Student: A tryptophan stands out on a helix in this site. What surrounds it, and how does our 94-residue minibinder meet it?

The target is a bacterial TIGR04076 family protein: MSDVIAKVISQKGTCEAQHKAGDEFVIGDQTPPNLCSWAFYSIFPFAQVLQFGGSFPWEKDRNKTTVACPDPTNPVVFELRRTPSR

The starting binder is: SRERNIERIVGIILQNLDVARKFIKYGKREMAEYMLESMEPMVDVLYYYAKKNPKALELYEKFMRILSKKDKTPEDLEEMMELMREIEEVLLNN

Here is the predicted structure of the unmutated complex.
């Protein structure tokens, strides 16, 4: 199982968790600190696909995908990236 | 708030439906089923809101009938997304 880096690539409006473009969160054996719980829940199934060696076939990079948090007014968009296994 | 929770629940469902639809288009049905299974807790939570509104409940029941089909098509997923948007509209507009 590989770690996945969730990087904020876009943030519009006001994020209550104060996430900003460039912020990174490690999704590994434990939840990362300070990540919004709704964002974490939304992105975790996608992160699991990458963690277990899966991919999203429409993505040019098989190690990546993009997932939005569920806030339609103040969306935060994450790039998920699989890191090499250790 | 109730409205924010409904928006978040629907947002999760819509994103998983869209990705499942893409997986089906690419012939990755097991991955599509994974995405659909992952959203099921939010679909169940949404029932808690929908059961209190007869119009929302009718739409929810249509959504559930499609969700229970074997071998869904991309068009089935598109219909589910439309139903979900209608459910949200009904729930947010009283």

Tutor: Nothing here is measured in an assay; all structures and effects on binding are predictions. That tryptophan is the target's Trp38. Nearby lie the target's loop residues Glu16, Pro70 and Asp71, and the site continues along helical Tyr41, Ser42, Pro45, Phe46 and Val49 to a loop bearing Phe56, Pro57 and Trp58. The binder covers this surface with helices 1 and 2. Each mutant is compared with the parent sequence, meaning the best binder so far.

Student: How does the Glu61Leu mutant compare with the parent sequence in affinity?

Tutor: It is predicted to match it closely. Position 61 is on binder helix 3, where neither side chain keeps up any contact with the target. Glutamate stays.

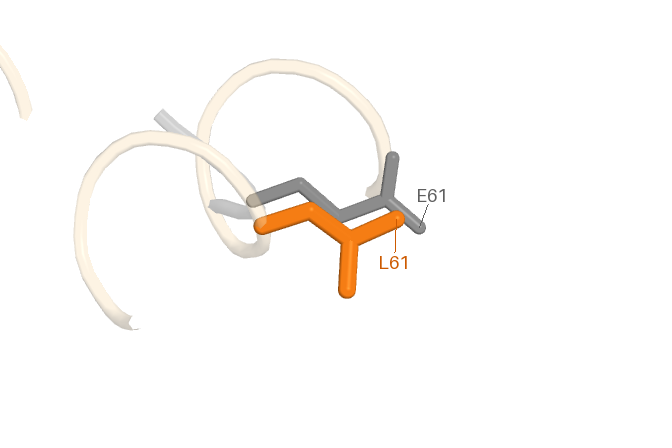
Glu61Leu is shown with the old side chain gray and the new one orange; target residues, blue in these close-ups, are too distant to appear here. Throughout, dashed lines are the polar contacts of just the one model drawn; some don't hold up in repeat predictions, and the text doesn't count them.

Student: Does Ile9Thr bring about stronger binding?

Tutor: No, predicted binding is about the same. Ile9, on binder helix 1, rests against the target's Trp38, while the smaller, more polar threonine only grazes it. That contact seems to contribute little, and the substitution is not kept.

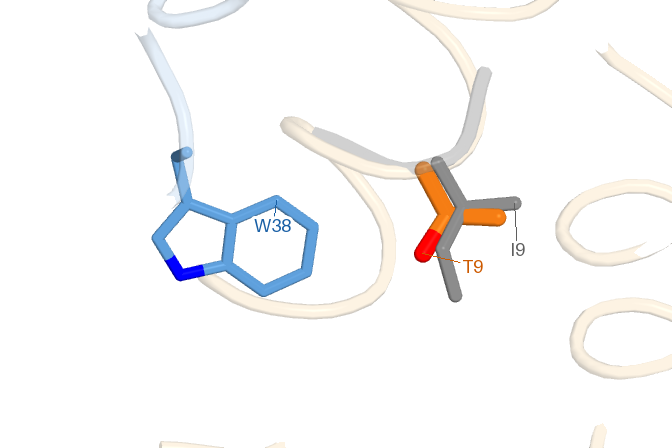
Ile9Thr is shown beside the target's Trp38.

Student: Would Ile9Val disrupt binding?

Tutor: No, binding looks undisturbed in the prediction. Valine is one carbon smaller but still branched and nonpolar, and it still reaches the target's Trp38. With nothing gained, isoleucine remains.

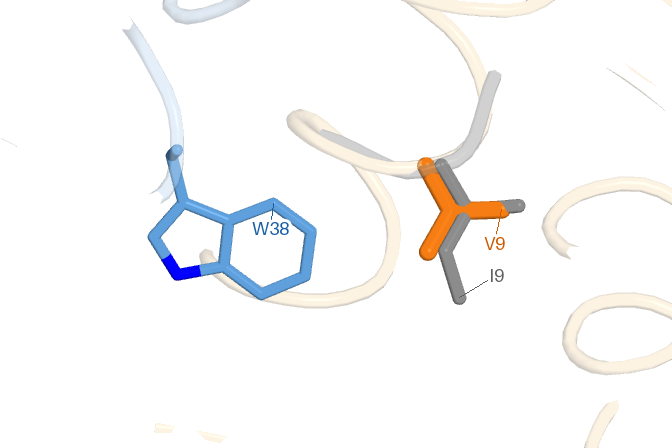
Ile9Val is shown with the target's Trp38.

Student: Where does Gln15Tyr stand against the parent sequence?

Tutor: About level in predicted affinity. On binder helix 1, Gln15 lies against the target's Phe46 and Val67 and hydrogen-bonds to the backbone of Ala68. Tyrosine touches the same residues without that bond, so added ring surface may offset the loss. The binder's Arg8 also trades contact with the target's Pro70 for a salt bridge to Asp71. Tyrosine is not adopted.

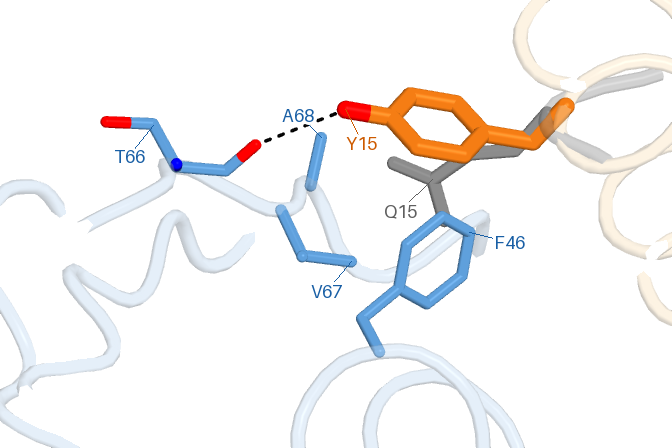
Gln15Tyr is shown among the target's Phe46, Thr66, Val67 and Ala68.

Student: Does Arg8Asp strengthen binding?

Tutor: No, binding is predicted to weaken. Arg8, on binder helix 1, forms a salt bridge with the target's Glu16 and lies along Trp38 and Pro70. Aspartate still touches both rings and hydrogen-bonds to Trp38, but the salt bridge is gone. It also brings negative charge near the target's Glu16 and Asp71, which probably repel it. The parent sequence stands.

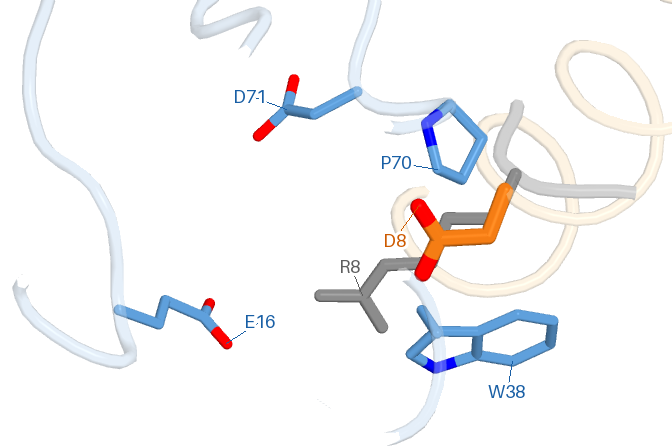
Arg8Asp is shown with the target's Glu16, Trp38, Pro70 and Asp71.

Student: Would Tyr34Phe disrupt binding?

Tutor: No, modelled binding is much as before. Tyr34, on binder helix 2, covers the target's Pro45 and Val49 and hydrogen-bonds to Gln48 and the Pro45 backbone. Phenylalanine lacks the hydroxyl for those bonds but sits against the same residues, suggesting that the ring does most of the work. Tyrosine is retained.

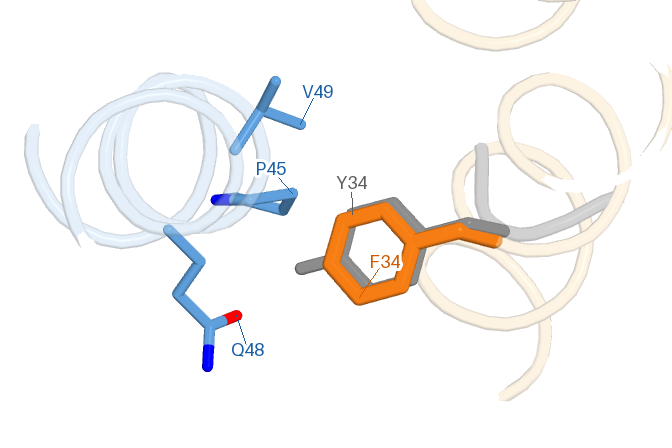
Tyr34Phe is shown against the target's Pro45, Gln48 and Val49.

Student: How does Glu7Asn compare in affinity?

Tutor: The prediction puts it close to the parent sequence, which stays. At this spot on binder helix 1, both side chains lean on the target's Pro72, and the negative charge appears unnecessary.

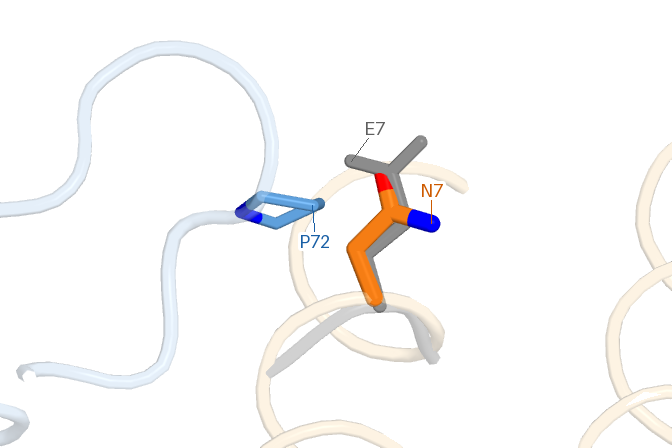
Glu7Asn is shown next to the target's Pro72.

Student: Does reversing the charge, with Glu7Lys, give stronger binding?

Tutor: No, computed binding matches that of the parent sequence. Lysine also meets the target's Pro72, so this contact seems indifferent to whether the side chain is negative, neutral or positive. The binder keeps Glu7.

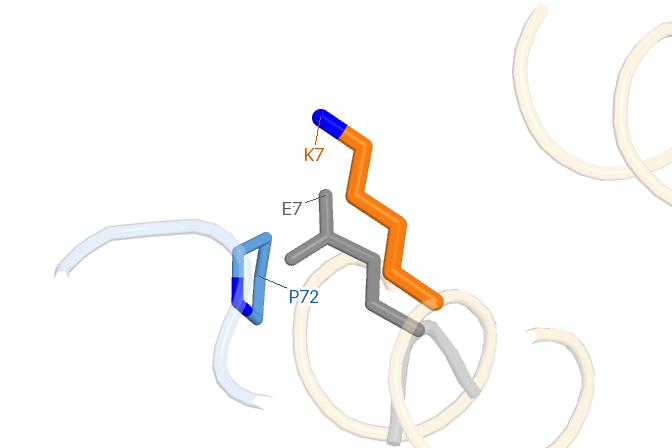
Glu7Lys is shown with the target's Pro72.

Student: Would Lys22Thr disrupt binding?

Tutor: Yes, binding is predicted to suffer. Lys22, on binder helix 1, lies against the target's Trp58. Threonine still touches that ring, but may cover it less well than lysine's long hydrocarbon stem. The binder's Tyr34 also loses its hydrogen bond to the target's Pro45 backbone, although Tyr34Phe suggests that this alone costs little. Lysine stays.

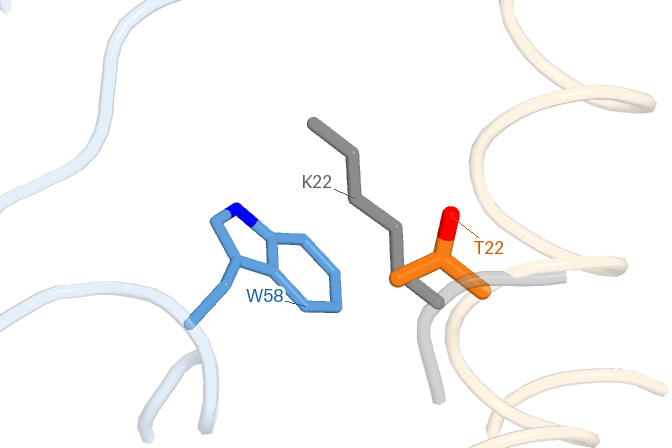
Lys22Thr is shown beside the target's Trp58.

Student: How does Ile12Ser fare against the parent sequence?

Tutor: It falls short in predicted affinity and is dropped. Ile12, on binder helix 1, nestles among the target's Trp38, Tyr41 and Pro70, whereas serine only brushes Tyr41, Ser42 and Pro70. A small polar group probably leaves this largely nonpolar hollow underfilled, even though the binder's Met42 now reaches the target's Trp38.

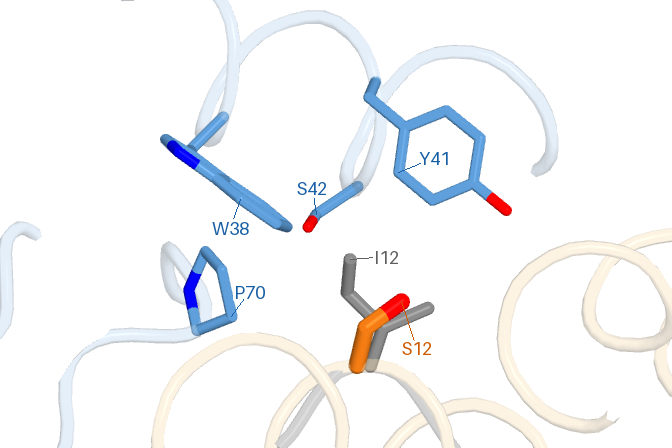
Ile12Ser is shown among the target's Trp38, Tyr41, Ser42 and Pro70.

Student: Does Met35Phe bring about stronger binding?

Tutor: Yes, stronger binding is predicted. Met35, on binder helix 2, contacts only the target's Phe46. Phenylalanine keeps that contact and extends to Pro45, Val49 and Phe56. A broad, rigid ring likely fills this hydrophobic patch better than a slender, flexible chain. This mutant becomes the parent sequence.

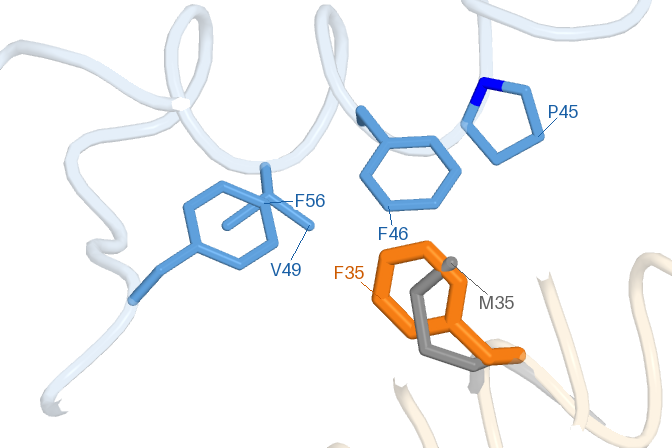
Met35Phe is shown with the target's Pro45, Phe46, Val49 and Phe56.

Student: Would Arg8Met disrupt binding?

Tutor: No, it enhances predicted binding. Methionine gives up the salt bridge to the target's Glu16, stays against Trp38 and Pro70, and adds contact with Asp71. Aspartate also loses that bridge yet fares worse, so the replacement itself seems decisive. A nonpolar chain can plausibly cover those rings without the cost of stripping water from a charge. Met8 joins Phe35 in the parent sequence.

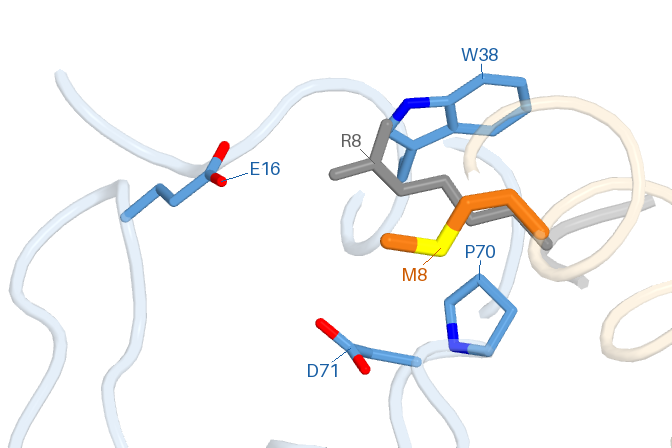
Arg8Met is shown with the target's Glu16, Trp38, Pro70 and Asp71.

Student: How does Ile9Thr compare on this new parent sequence?

Tutor: Again, predicted affinity hardly moves. Threonine slips almost out of contact with the target's Trp38, and having Met8 next door in the binder does not seem to make that matter more. Isoleucine remains.

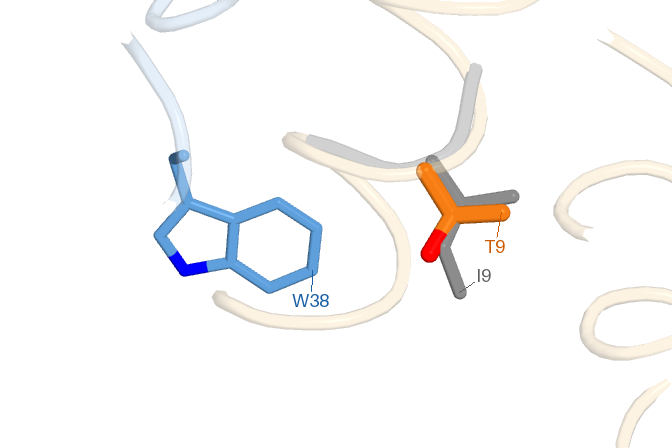
Ile9Thr is shown in the new parent sequence, beside the target's Trp38.

Student: Does Gly11Tyr+Ile12Phe+Pro41Asp give stronger binding?

Tutor: No, modelled binding weakens. On binder helix 1, Tyr11 settles against the target's Pro70, which glycine hardly reaches. Phe12 meets the target's Tyr41 and Ser42 but loses isoleucine's hold on Trp38 and Pro70. On helix 2, binder position 41 only skims the target's Tyr41 before and after.

Elsewhere, the binder's Arg4 loses its salt bridge to the target's Glu16, Met8 leaves the target's Asp71, and Met42 picks up the target's Trp38. A poor fit of Phe12 is plausible, but the substitutions come together, so none can be singled out. None is kept.

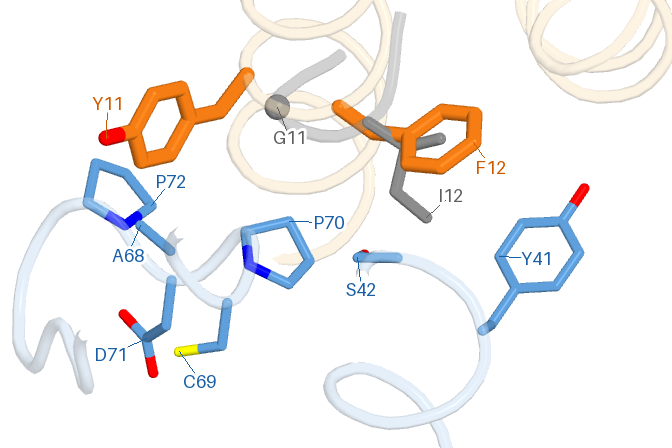
Ile12Phe and Gly11Tyr are shown with target residues including Tyr41, Ser42, Pro70 and Asp71.

Student: Would Gln15Asn+Val19Ala+Ser38Ala disrupt binding?

Tutor: No, binding is expected to improve. On binder helix 1, the shorter Asn15 leaves the target's Phe46, preserves the hydrogen bond to the Ala68 backbone and adds one to Ser42. Ala19 keeps valine's contact with the target's Phe46 but no longer reaches Phe56 or Trp58. On helix 2, Ala38 sits against the target's Pro45 as serine does, without a hydroxyl. The binder's Ile12 also gains contact with the target's Ser42.

Smaller side chains may let the helices seat more snugly, and the new hydrogen bond may help, but their contributions cannot be separated. All three substitutions enter the parent sequence.

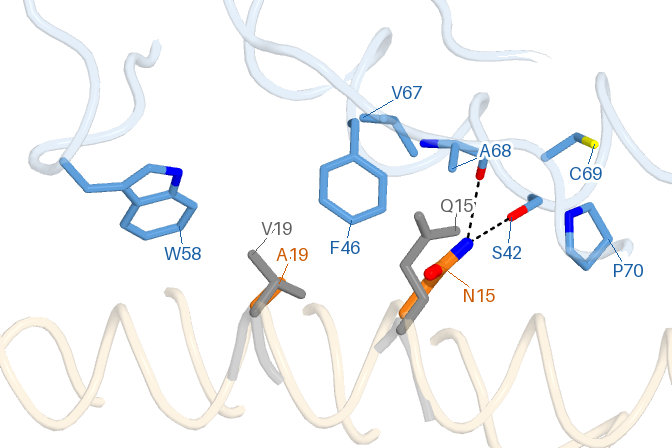
Gln15Asn and Val19Ala are shown with target residues including Ser42, Phe46, Trp58 and Ala68.

Student: How does Glu78Lys compare with that parent sequence?

Tutor: The two are closely matched in predicted affinity. Position 78 is on binder helix 4 and has no lasting contact with the target under either charge, so glutamate stays.

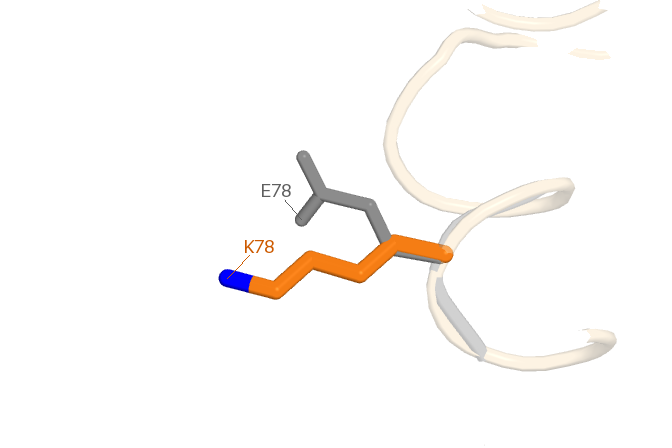
Glu78Lys is shown with no target residue near enough to be drawn.

Student: Does Met42Arg strengthen binding?

Tutor: No, computed binding is level. From binder helix 2, both side chains rest on the target's Tyr41. Arginine's long stem can presumably stand in for methionine, with no evident benefit from its charge. Methionine is retained.

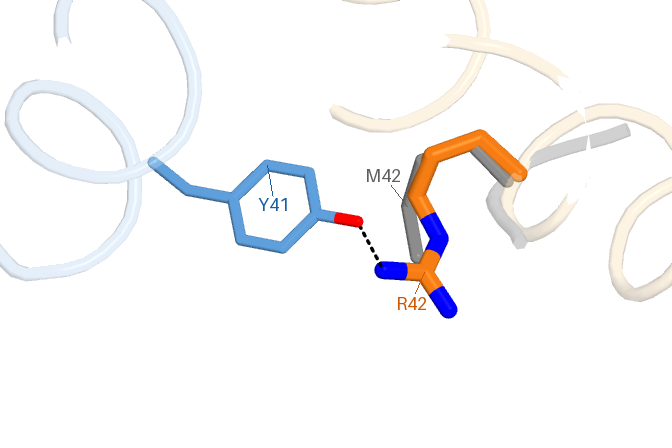
Met42Arg is shown against the target's Tyr41.

Student: Would Ala38Val disrupt binding?

Tutor: No, predicted binding looks undisturbed. Valine, like alanine, contacts the target's Pro45 from binder helix 2. The binder's Tyr34 loses its hydrogen bond to that proline's backbone, another sign that this bond may be dispensable. Alanine stays.

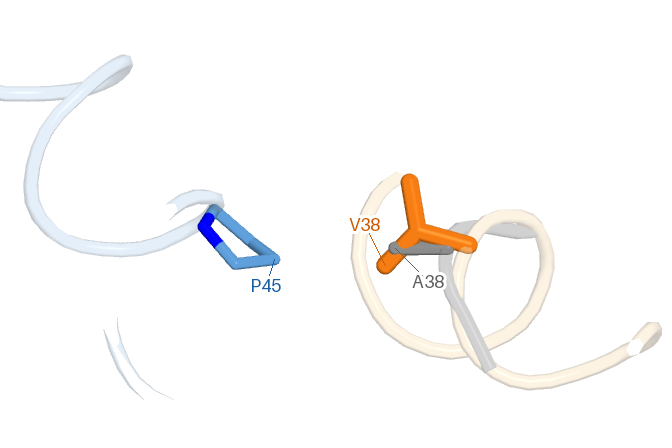
Ala38Val is shown beside the target's Pro45.

Student: How does Ile12Glu compare in affinity?

Tutor: It is predicted to fall short of the parent sequence. Glutamate touches the target's Tyr41 and Ser42, even hydrogen-bonding to the serine, but gives up Trp38 and Pro70. The target's Trp38 also loses the binder's Ile9 while gaining its Met42. The new bond probably cannot repay the lost nonpolar contact and the cost of putting a charge in this hollow. Isoleucine is kept.

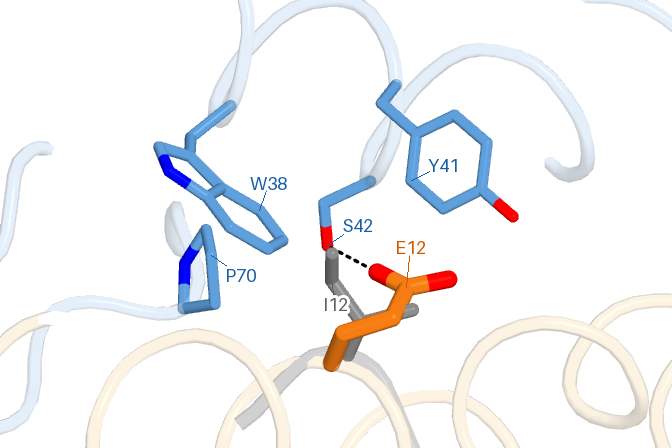
Ile12Glu is shown among the target's Trp38, Tyr41, Ser42 and Pro70.

Student: Which design comes out best overall?

Tutor: The one carrying Arg8Met+Gln15Asn+Val19Ala+Met35Phe+Ser38Ala. It is predicted to be far better than the starting binder, and its interface is modelled with confidence.

Its sequence is: SRERNIEMIVGIILNNLDAARKFIKYGKREMAEYFLEAMEPMVDVLYYYAKKNPKALELYEKFMRILSKKDKTPEDLEEMMELMREIEEVLLNN

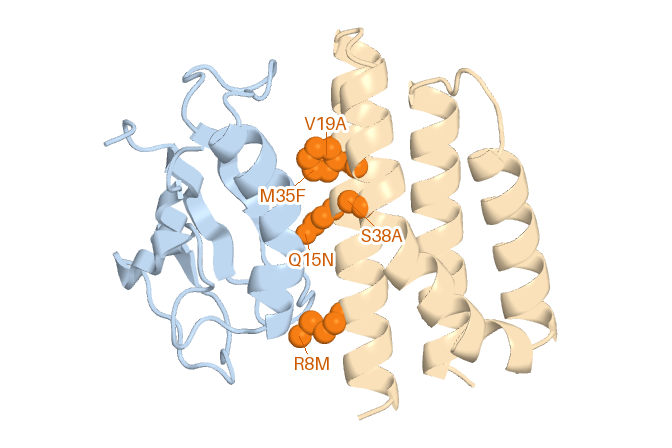
The whole final complex is shown with the target pale blue, the binder pale orange and the side chains that differ from the start as orange spheres.

Student: What does this target want from a binder?

Tutor: The predictions favor well-fitted nonpolar side chains on helices 1 and 2. Around the target's Trp38 and Pro70, they favor methionine at binder position 8, even over a salt-bridging arginine, and a branched, hydrophobic isoleucine at 12. On the target's patch of Pro45, Phe46, Val49 and Phe56, they favor phenylalanine at binder position 35, with either tyrosine or phenylalanine alongside at 34. At the target's Trp58, the binder's long Lys22 is preferred to threonine. The binder's Phe23 and Tyr26 also cover that loop, and its Arg4 pairs with the target's Glu16 and Asp71, but no mutant tests them.

The predictions also favor the binder's Asn15, Ala19 and Ala38 as a set: a short amide that hydrogen-bonds to the target's Ser42 and Ala68 backbone, with small side chains facing Phe46 and Pro45. Binder positions 7, 9 and 42 tolerate the substitutions tried without gain, as do 61 and 78 away from the interface.

What the predictions advise against is aspartate at binder position 8, near the target's acidic loop residues, a small polar or charged side chain at 12, threonine at 22, and the combination Gly11Tyr+Ile12Phe+Pro41Asp. On this surface, an added hydrogen bond seems a poor trade if it misplaces a charge or sacrifices a close nonpolar fit.